# Reading a nanobody's interface with a Hyphomicrobiales RNA-binding protein

The starting design is a 113-residue nanobody that rests its framework, CDR2 and CDR3 against an RNA-binding protein from Hyphomicrobiales. The target sequence may represent just one domain of that protein.

Target: MARQRERTDPPEPASPARQRIDLFIWHARFLRSRSAAADLVRKGHVRVNALRVTQPGHSLKTGDVLTLALPGRTWIVRVEAFSERRGPAEAGLALYTRLDAAMDATSA

Starting nanobody: EVQLVESGGGVVQPGGSLRLSCVASRITFSRKVMAWYRQTPGNQRDWLATINPSGSAAYADSVKGRFTVSRDNAKNTVYLQMNSLRPEDTALYYCRDLYYDYWGQGTLVTVSS

Predicted structure:
């Protein structure tokens, strides 16, 4: 009985080292569907590290900076992590860091 | 086998501060996305904060500027620093392994004069 396994927790799924940009946009909950995310990319509304990207299958890595021209607002975010699935809204918020210019509401 | 154990709750006066801890055991903590929630009687659990493995965090509007989530991966611990506490912050506070849906048993915070 005293023999120990290396771990007793379930194996954590390997976090992807890279992820398609349309999946990331959808998993991070910027848009309600993957097809809407792919359309955003195809229409030229997304930049990665300041360069426009039009391929929805473009491979992201952590540290990439995205500019997302969404309806009503432009978001600038740094990619922090990828998930294997689209989780709850709280999980989407943890996949990126919103960079300060988009969060400042001092323009009164 | 996975256990999340919250501690640091107690009774404080309005305007006071508390620091909650959540210690994880039997998991590979350093890659986990962790979150804090709270629950009042008769209500659903409310999300408060999420922290990813890099230390990046997100907060609910109701606690921004008052609460700070942090982690110490060497100690398998997530913290919630709660400042400027109000009576409406009275609740049972839980930590959660967000993707695996593991919950702790909670620690009670009472803000009362």
């Amino acid at each position: 009985m005293a023999r120990q396994r290396e771990r007793t927790d379930p194996p954590e799924p390997a976090s992807p080292a890279r992820q398609r940009i349309d999946l990331f946009i959808w998993h991070a909950r910027f848009l309600r569907s993957r097809s809407a995310a792919a359309d955003l990319v195809r229409k030229g509304h997304v930049r990665v590290n300041a360069l426009r990207v039009t391929q929805p299958g473009h491979s992201l890595k952590t540290g990439d900076v995205l500019t997302l021209a969404l309806p009503g607002r432009t978001w600038i975010v740094r990619v922090e992590a990828f998930s294997e699935r689209r989780g709850p809204a709280e999980a989407g918020l943890a996949l990126y860091t919103r960079l300060d210019a988009a969060m400042d509401a001092t323009s009164a | 086998e996975v256990q999340l154990v919250e501690s640091g709750g107690g009774v404080v006066q309005p305007g006071g501060s508390l620091r909650l801890s959540c210690v994880a055991s039997r998991i590979t903590f350093s890659r986990k996305v962790m979150a804090w929630y709270r629950q009042t009687p008769g209500n659903q659990r409310d999300w408060l904060a999420t922290i990813n493995p890099s230390g990046s965090a997100a907060y609910a509007d109701s606690v921004k500027g008052r609460f700070t989530v942090s982690r110490d991966n060497a100690k398998n611990t997530v913290y919630l620093q709660m400042n400027s506490l109000r009576p409406e912050d009275t609740a049972l506070y839980y930590c959660r392994d967000l993707y695996y849906d593991y919950w702790g048993q909670g620690t009670l915070v009472t803000v009362s004069s």

All structures and binding effects here are computed, not measured. Residues are numbered sequentially along each chain, without an antibody numbering scheme.

The nanobody's Tyr37, Trp47, Thr50, Asn52, Ala58 and Leu98 gather around a target helix bearing Glu90, Ala91, Leu93 and Ala94. Tyr37 hydrogen-bonds to Glu90, while Thr50 and Asn52 bond to the helix backbone. Nearby, the binder's Ser56 meets target Glu80, Tyr99 lies along Ser83, Arg85 and Ala91, and Tyr100 reaches Pro10 and Glu12.

Each round makes changes to the best design so far, called the parent, and is judged against it.

## Round 1

Does the I27V/L98F/Y100F variant lose affinity for the target?

Yes, predicted affinity falls sharply, and the variant cannot be placed reliably. In the parent, Leu98 fits against the target's Glu90 and Ala91, where a rigid phenyl ring may be too bulky. However, Ile27, which grazes target Asp9, also shrinks, and Tyr100 loses its hydroxyl, so the cause stays open.

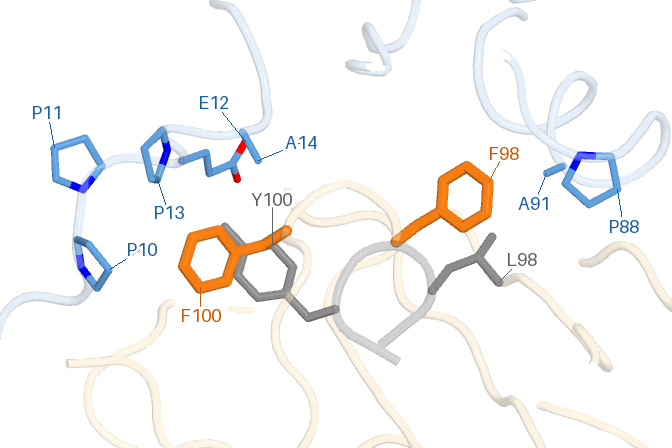
L98F and Y100F near target Pro10, Glu12, Pro88 and Ala91, with old side chains gray, new ones orange and target residues blue. Dashes in these pictures mark polar contacts in a single prediction; the text counts only contacts that most of the models share.

## Round 2

Which word fits the predicted binding of K32R/L98Y/Y100R: stronger or weaker?

Weaker, with no dependable pose. The new arginines lie where the parent approaches the target's acidic Asp9 and Glu12, but that apparent charge match is not enough. An aromatic ring again replaces Leu98 beside the helix, a shared feature that is suggestive without being proof.

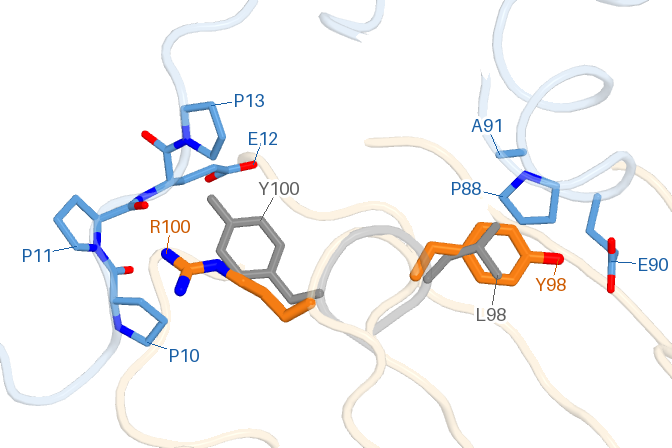
Y100R and L98Y, superposed on the parent, near target Pro10, Glu12, Glu90 and Ala91.

## Round 3

Should T50Y/Y100K be avoided?

Yes, modelled binding drops and the placement becomes uncertain. The parent's small Thr50 hydrogen-bonds to the backbone of target Glu90 and touches Ala94, an arrangement tyrosine probably cannot copy. Lysine also removes the ring that lay against target Pro10, so either change could be responsible.

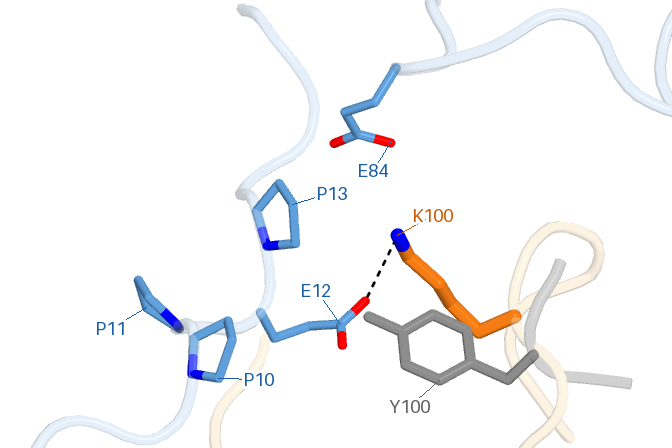
Y100K near target Pro10, Glu12 and Glu84.

## Round 4

Is N52R/S56A bad news for binding?

Yes, it is predicted to be very bad news, and no trustworthy pose emerges. Asn52's short amide bonds to the backbone of target Ala94, and a long, charged arginine may not fit there. Alanine also strips the hydroxyl from Ser56 beside target Glu80.

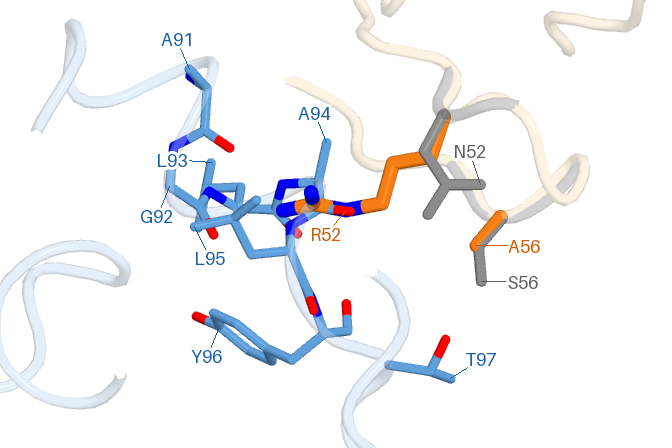
N52R and S56A, superposed on the parent, with target Ala91, Leu93, Ala94 and Leu95.

## Round 5

What happens to binding when the nanobody carries S30A/Y100L?

Binding is predicted to improve. Ala30 touches target Glu12, where serine had no stable contact, while Leu100 gives up the tyrosine's hold on Pro10 and Glu12. The nanobody shifts, bringing Leu98 against target Pro88 and Tyr99 against Arg85. Releasing the tyrosine's contacts may let CDR3 settle better, though the changes are not separated here. This variant becomes the parent.

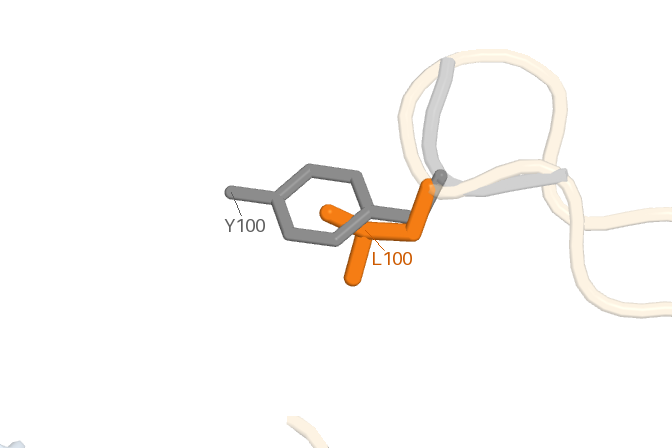
Y100L with the two designs superposed and no target residue close enough to draw.

## Round 6

What is the verdict on Y99L/L100S: tighter, looser or the same?

Much looser, by prediction, with the binding mode unresolved. Tyr99 had bonded to the backbone of target Arg85 and lain against Arg85, Gly87 and Ala91, and leucine offers less surface and no hydroxyl. Leu100 has no lasting target contact, but serine there could alter the shape of CDR3.

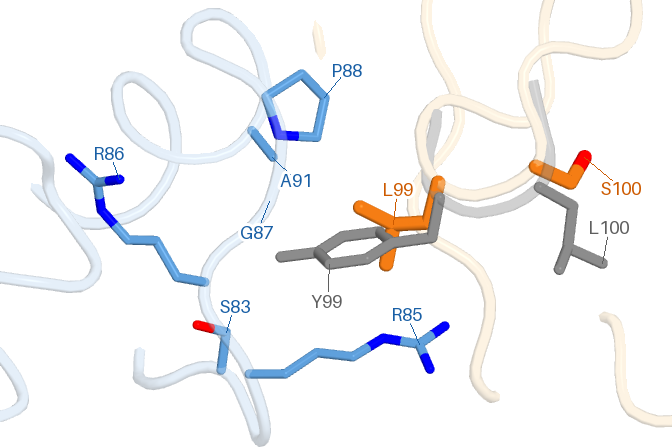
Y99L and L100S, superposed on the parent, near target Arg85, Gly87, Pro88 and Ala91.

## Round 7

Does S54T/S56V/Y99R lose affinity for the target?

Yes, computed affinity falls steeply and no credible pose remains. Arg99 would put positive charge beside the target's Arg85 and Arg86, which may repel it. Valine cannot reproduce Ser56's hydrogen bond to the target's Glu80 backbone, and threonine adds a branch where Ser54 brushes Ala81. Any of these could contribute.

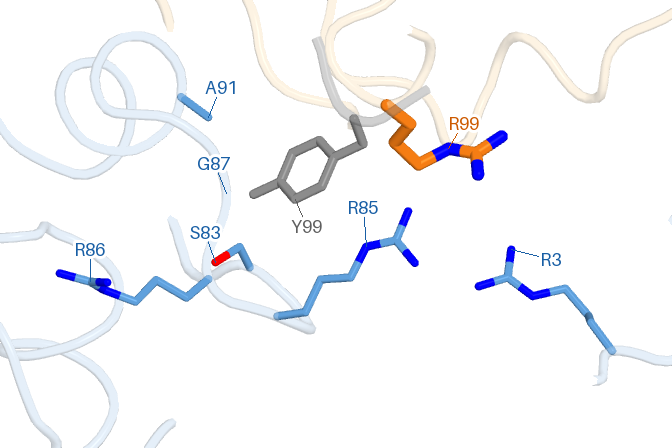
Y99R, superposed on the parent, near target Arg85, Arg86 and Ala91.

## Round 8

Is V33M/A57G/Y99L expected to bind more strongly or more weakly?

More strongly. Val33 only grazed target Ala91, whereas the longer, flexible methionine nestles against Ala91 and Leu95. Leu99 loses the tyrosine's contacts with Gly87 and Ala91 but stays against Arg85, bonding to it through its own backbone. Gly57, like the alanine before it, stays clear of the target. The pose shifts, and Asn52 gains contact with target Ala81.

Y99L also appeared in round 6, so its companions evidently matter: Met33 may cover the nonpolar surface that tyrosine vacates. All three changes carry forward.

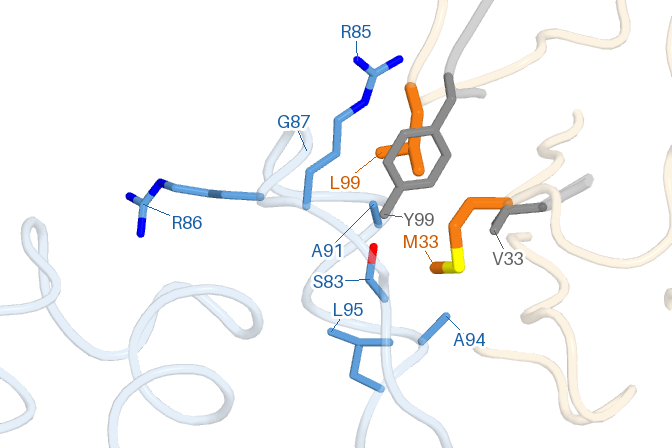
Y99L and V33M near target Arg85, Ala91 and Leu95.

## Round 9

Should S54L be avoided?

No, it boosts predicted binding. Serine merely skimmed the target's Glu80 and Ala81, while leucine sits firmly against Ala81. This change stands alone, so the credit is its own, probably earned by burying more nonpolar surface. Leu54 joins the parent.

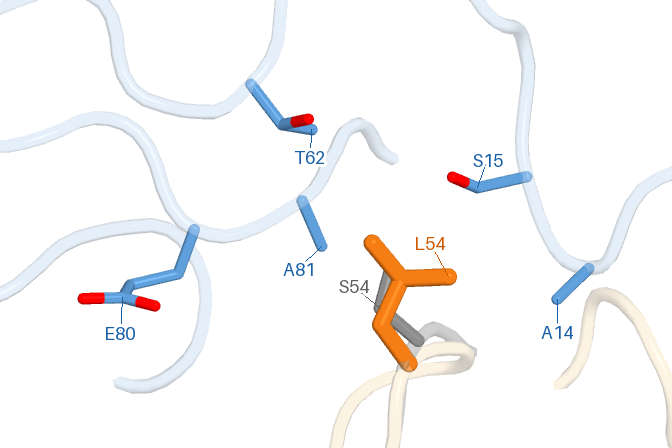
S54L near target Thr62, Glu80 and Ala81.

## Round 10

Is A30S bad news for the binder?

No, the prediction is neither good nor bad. Serine makes fuller contact with target Ala14 than alanine does, to no clear benefit. Either small residue seems acceptable, which hints that Y100L mattered more in round 5, although the parent has changed since then. Ala30 stays.

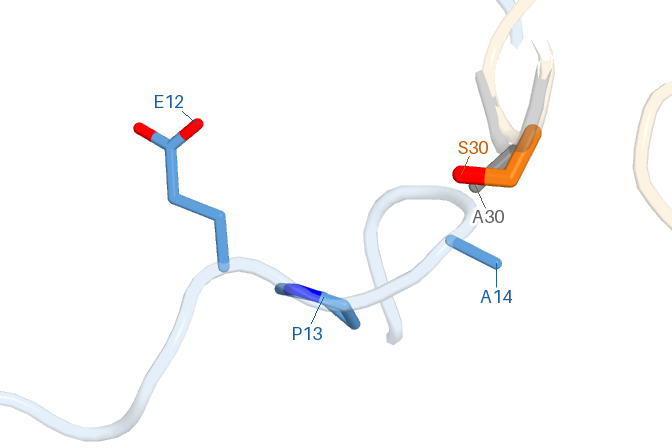
A30S near target Glu12, Pro13 and Ala14.

## Round 11

What happens to binding with M33V/N52I?

It is predicted to deteriorate badly, leaving no convincing pose. Valine shortens the side chain that reached target Ala91 and Leu95. Isoleucine lacks the amide with which Asn52 bonds to the target's Ala94 backbone. Both losses plausibly count.

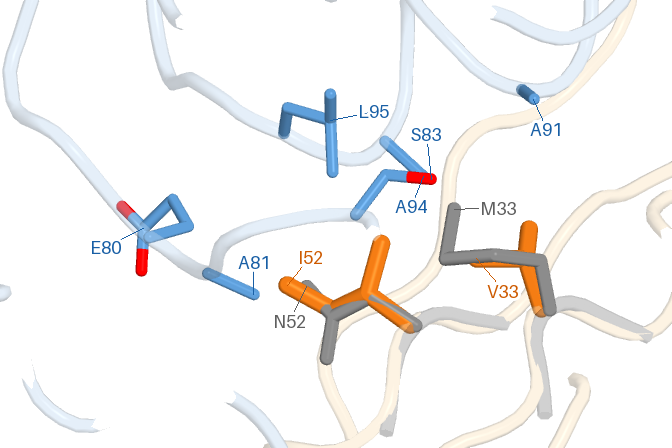
N52I and M33V, superposed on the parent, near target Ala81, Ala91, Ala94 and Leu95.

## Round 12

Does N52T/R96V make binding tighter, looser or the same?

Far looser in the model, and the placement is unreliable. Threonine is polar but shorter than asparagine, so it may fall short of the target's Ala94 backbone. The binder's Arg96 only lightly meets target Pro88 and Glu90, yet removing its charge near that glutamate could also be costly.

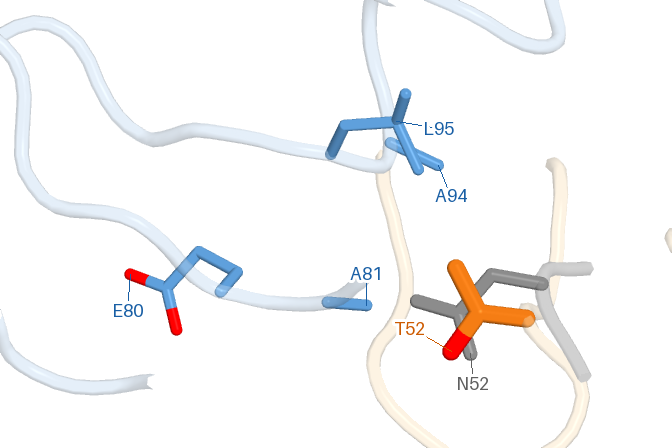
N52T near target Ala81, Ala94 and Leu95.

## Round 13

Does M33E/L54Y/L99R lose affinity for the target?

Yes, a great deal of predicted affinity is lost, along with any clear pose. Glutamate brings a charge to the nonpolar patch at target Ala91 and Leu95, tyrosine adds bulk at Ala81, and arginine again faces Arg85. With all three contacts disturbed together, the blame cannot be divided.

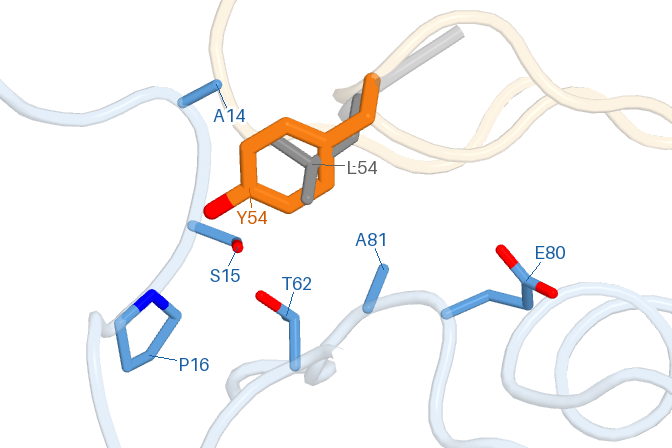
L54Y, superposed on the parent, near target Thr62, Glu80 and Ala81.

## Round 14

Stronger or weaker: which describes K32S/S56G?

Stronger, as computed. Position 32 has no persistent target contact before or after, and glycine drops Ser56's faint touch on target Glu80. The contacts do not explain the gain, though smaller residues might let the loops relax. Both changes pass into the parent.

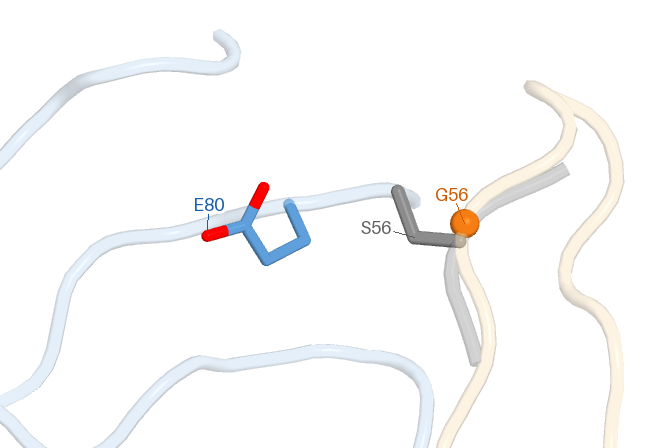
S56G beside target Glu80.

## Round 15

Should R31A/L54S be avoided?

Yes, predicted binding drops. Ala31 touches the target's Ala14 and Glu84 but cannot form Arg31's salt bridge with Glu84. Ser54 returns to skimming Glu80 and Ala81, undoing the helpful change of round 9. That reversal alone could account for the decline, so the salt bridge's share is uncertain.

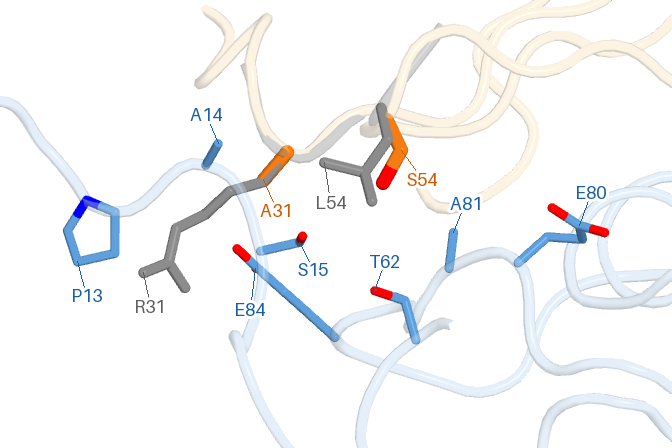
R31A and L54S near target Ala14, Glu80, Ala81 and Glu84.

## Round 16

Is R31Y bad news for binding?

Yes, very bad news in the prediction, and the nanobody no longer docks convincingly. This lone change removes the salt bridge to target Glu84. Alanine also removed it yet kept a pose, so tyrosine's bulky ring probably adds a problem of fit.

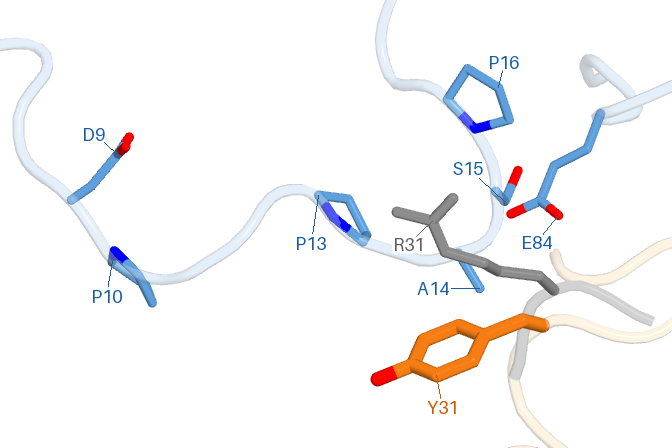
R31Y near target Pro13, Ala14 and Glu84.

## Round 17

What happens to binding when the nanobody carries A30L/R96H?

Modelled binding deteriorates severely, and the pose is in doubt. Ala30 has no consistent target contact in this parent, but leucine may crowd a spot where small residues serve well. Histidine is shorter than Arg96 and mostly uncharged, which could weaken attraction to target Glu90. Neither explanation is tested separately.

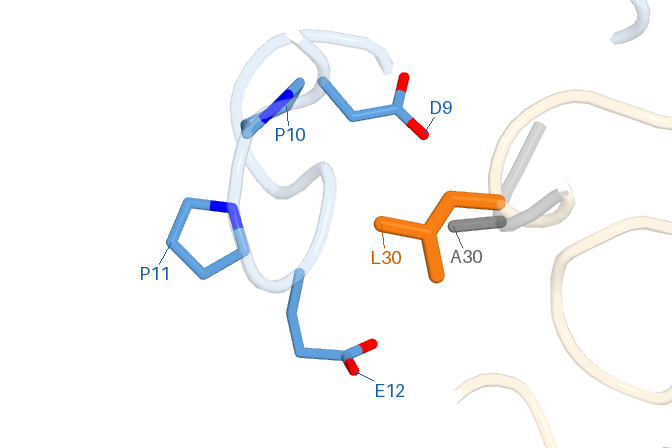
A30L, superposed on the parent, near target Asp9, Pro10 and Glu12.

## Round 18

What is the verdict on L99S: tighter, looser or the same?

Looser, according to the prediction. Leucine rests against target Arg85, whereas serine hardly reaches it. Arginine has a hydrocarbon stem beneath its charged tip, and a sizeable, uncharged side chain probably covers it better.

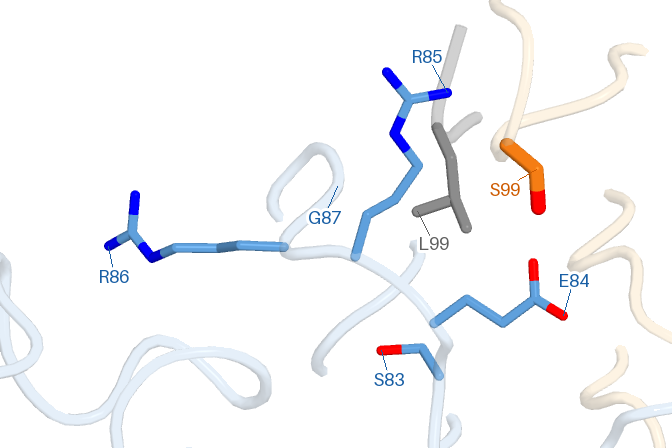
L99S near target Ser83, Arg85 and Gly87.

## What this target wants

The best design comes from round 14. It carries S30A/K32S/V33M/S54L/S56G/A57G/Y99L/Y100L and is predicted to bind far better than the start, with a confidently modelled interface.

Final nanobody: EVQLVESGGGVVQPGGSLRLSCVASRITFARSMMAWYRQTPGNQRDWLATINPLGGGAYADSVKGRFTVSRDNAKNTVYLQMNSLRPEDTALYYCRDLLLDYWGQGTLVTVSS

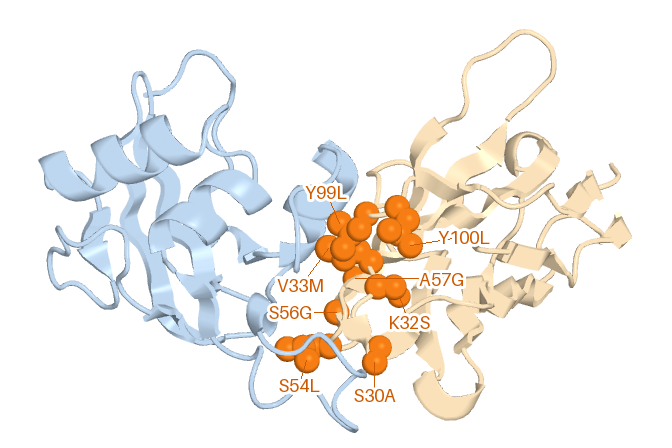
The whole final complex, with the target pale blue, the binder pale orange and side chains that differ from the start as orange spheres.

The predictions favor a mostly nonpolar grip on the target helix from Glu90 to Leu95. The binder's Met33 covers Ala91 and Leu95, Trp47 and Ala58 meet Leu93, and Leu98 lies against Pro88, Glu90 and Ala91. Hydrogen bonds secure this grip, running from Tyr37 to target Glu90 and from the compact, polar Thr50 and Asn52 to the helix backbone. Tyr37, Trp47 and Ala58 are never varied, so their importance rests on the modelled structure alone.

On the neighboring target loop, the predictions favor the binder's Leu54 against Ala81, the positive Arg31 at Glu84 and the hydrophobic Leu99 against Arg85. Single changes support these three choices most directly. Small residues suit binder positions 30, 32, 56 and 57, and position 100 need not touch the target.

In the binder, the predictions argue against tyrosine at 31 and serine at 54 or 99. With less certainty, because the changes come in groups, they also discourage aromatic rings at 50 or 98, negative charge at 33, arginine at 99, and replacing Asn52 or Arg96.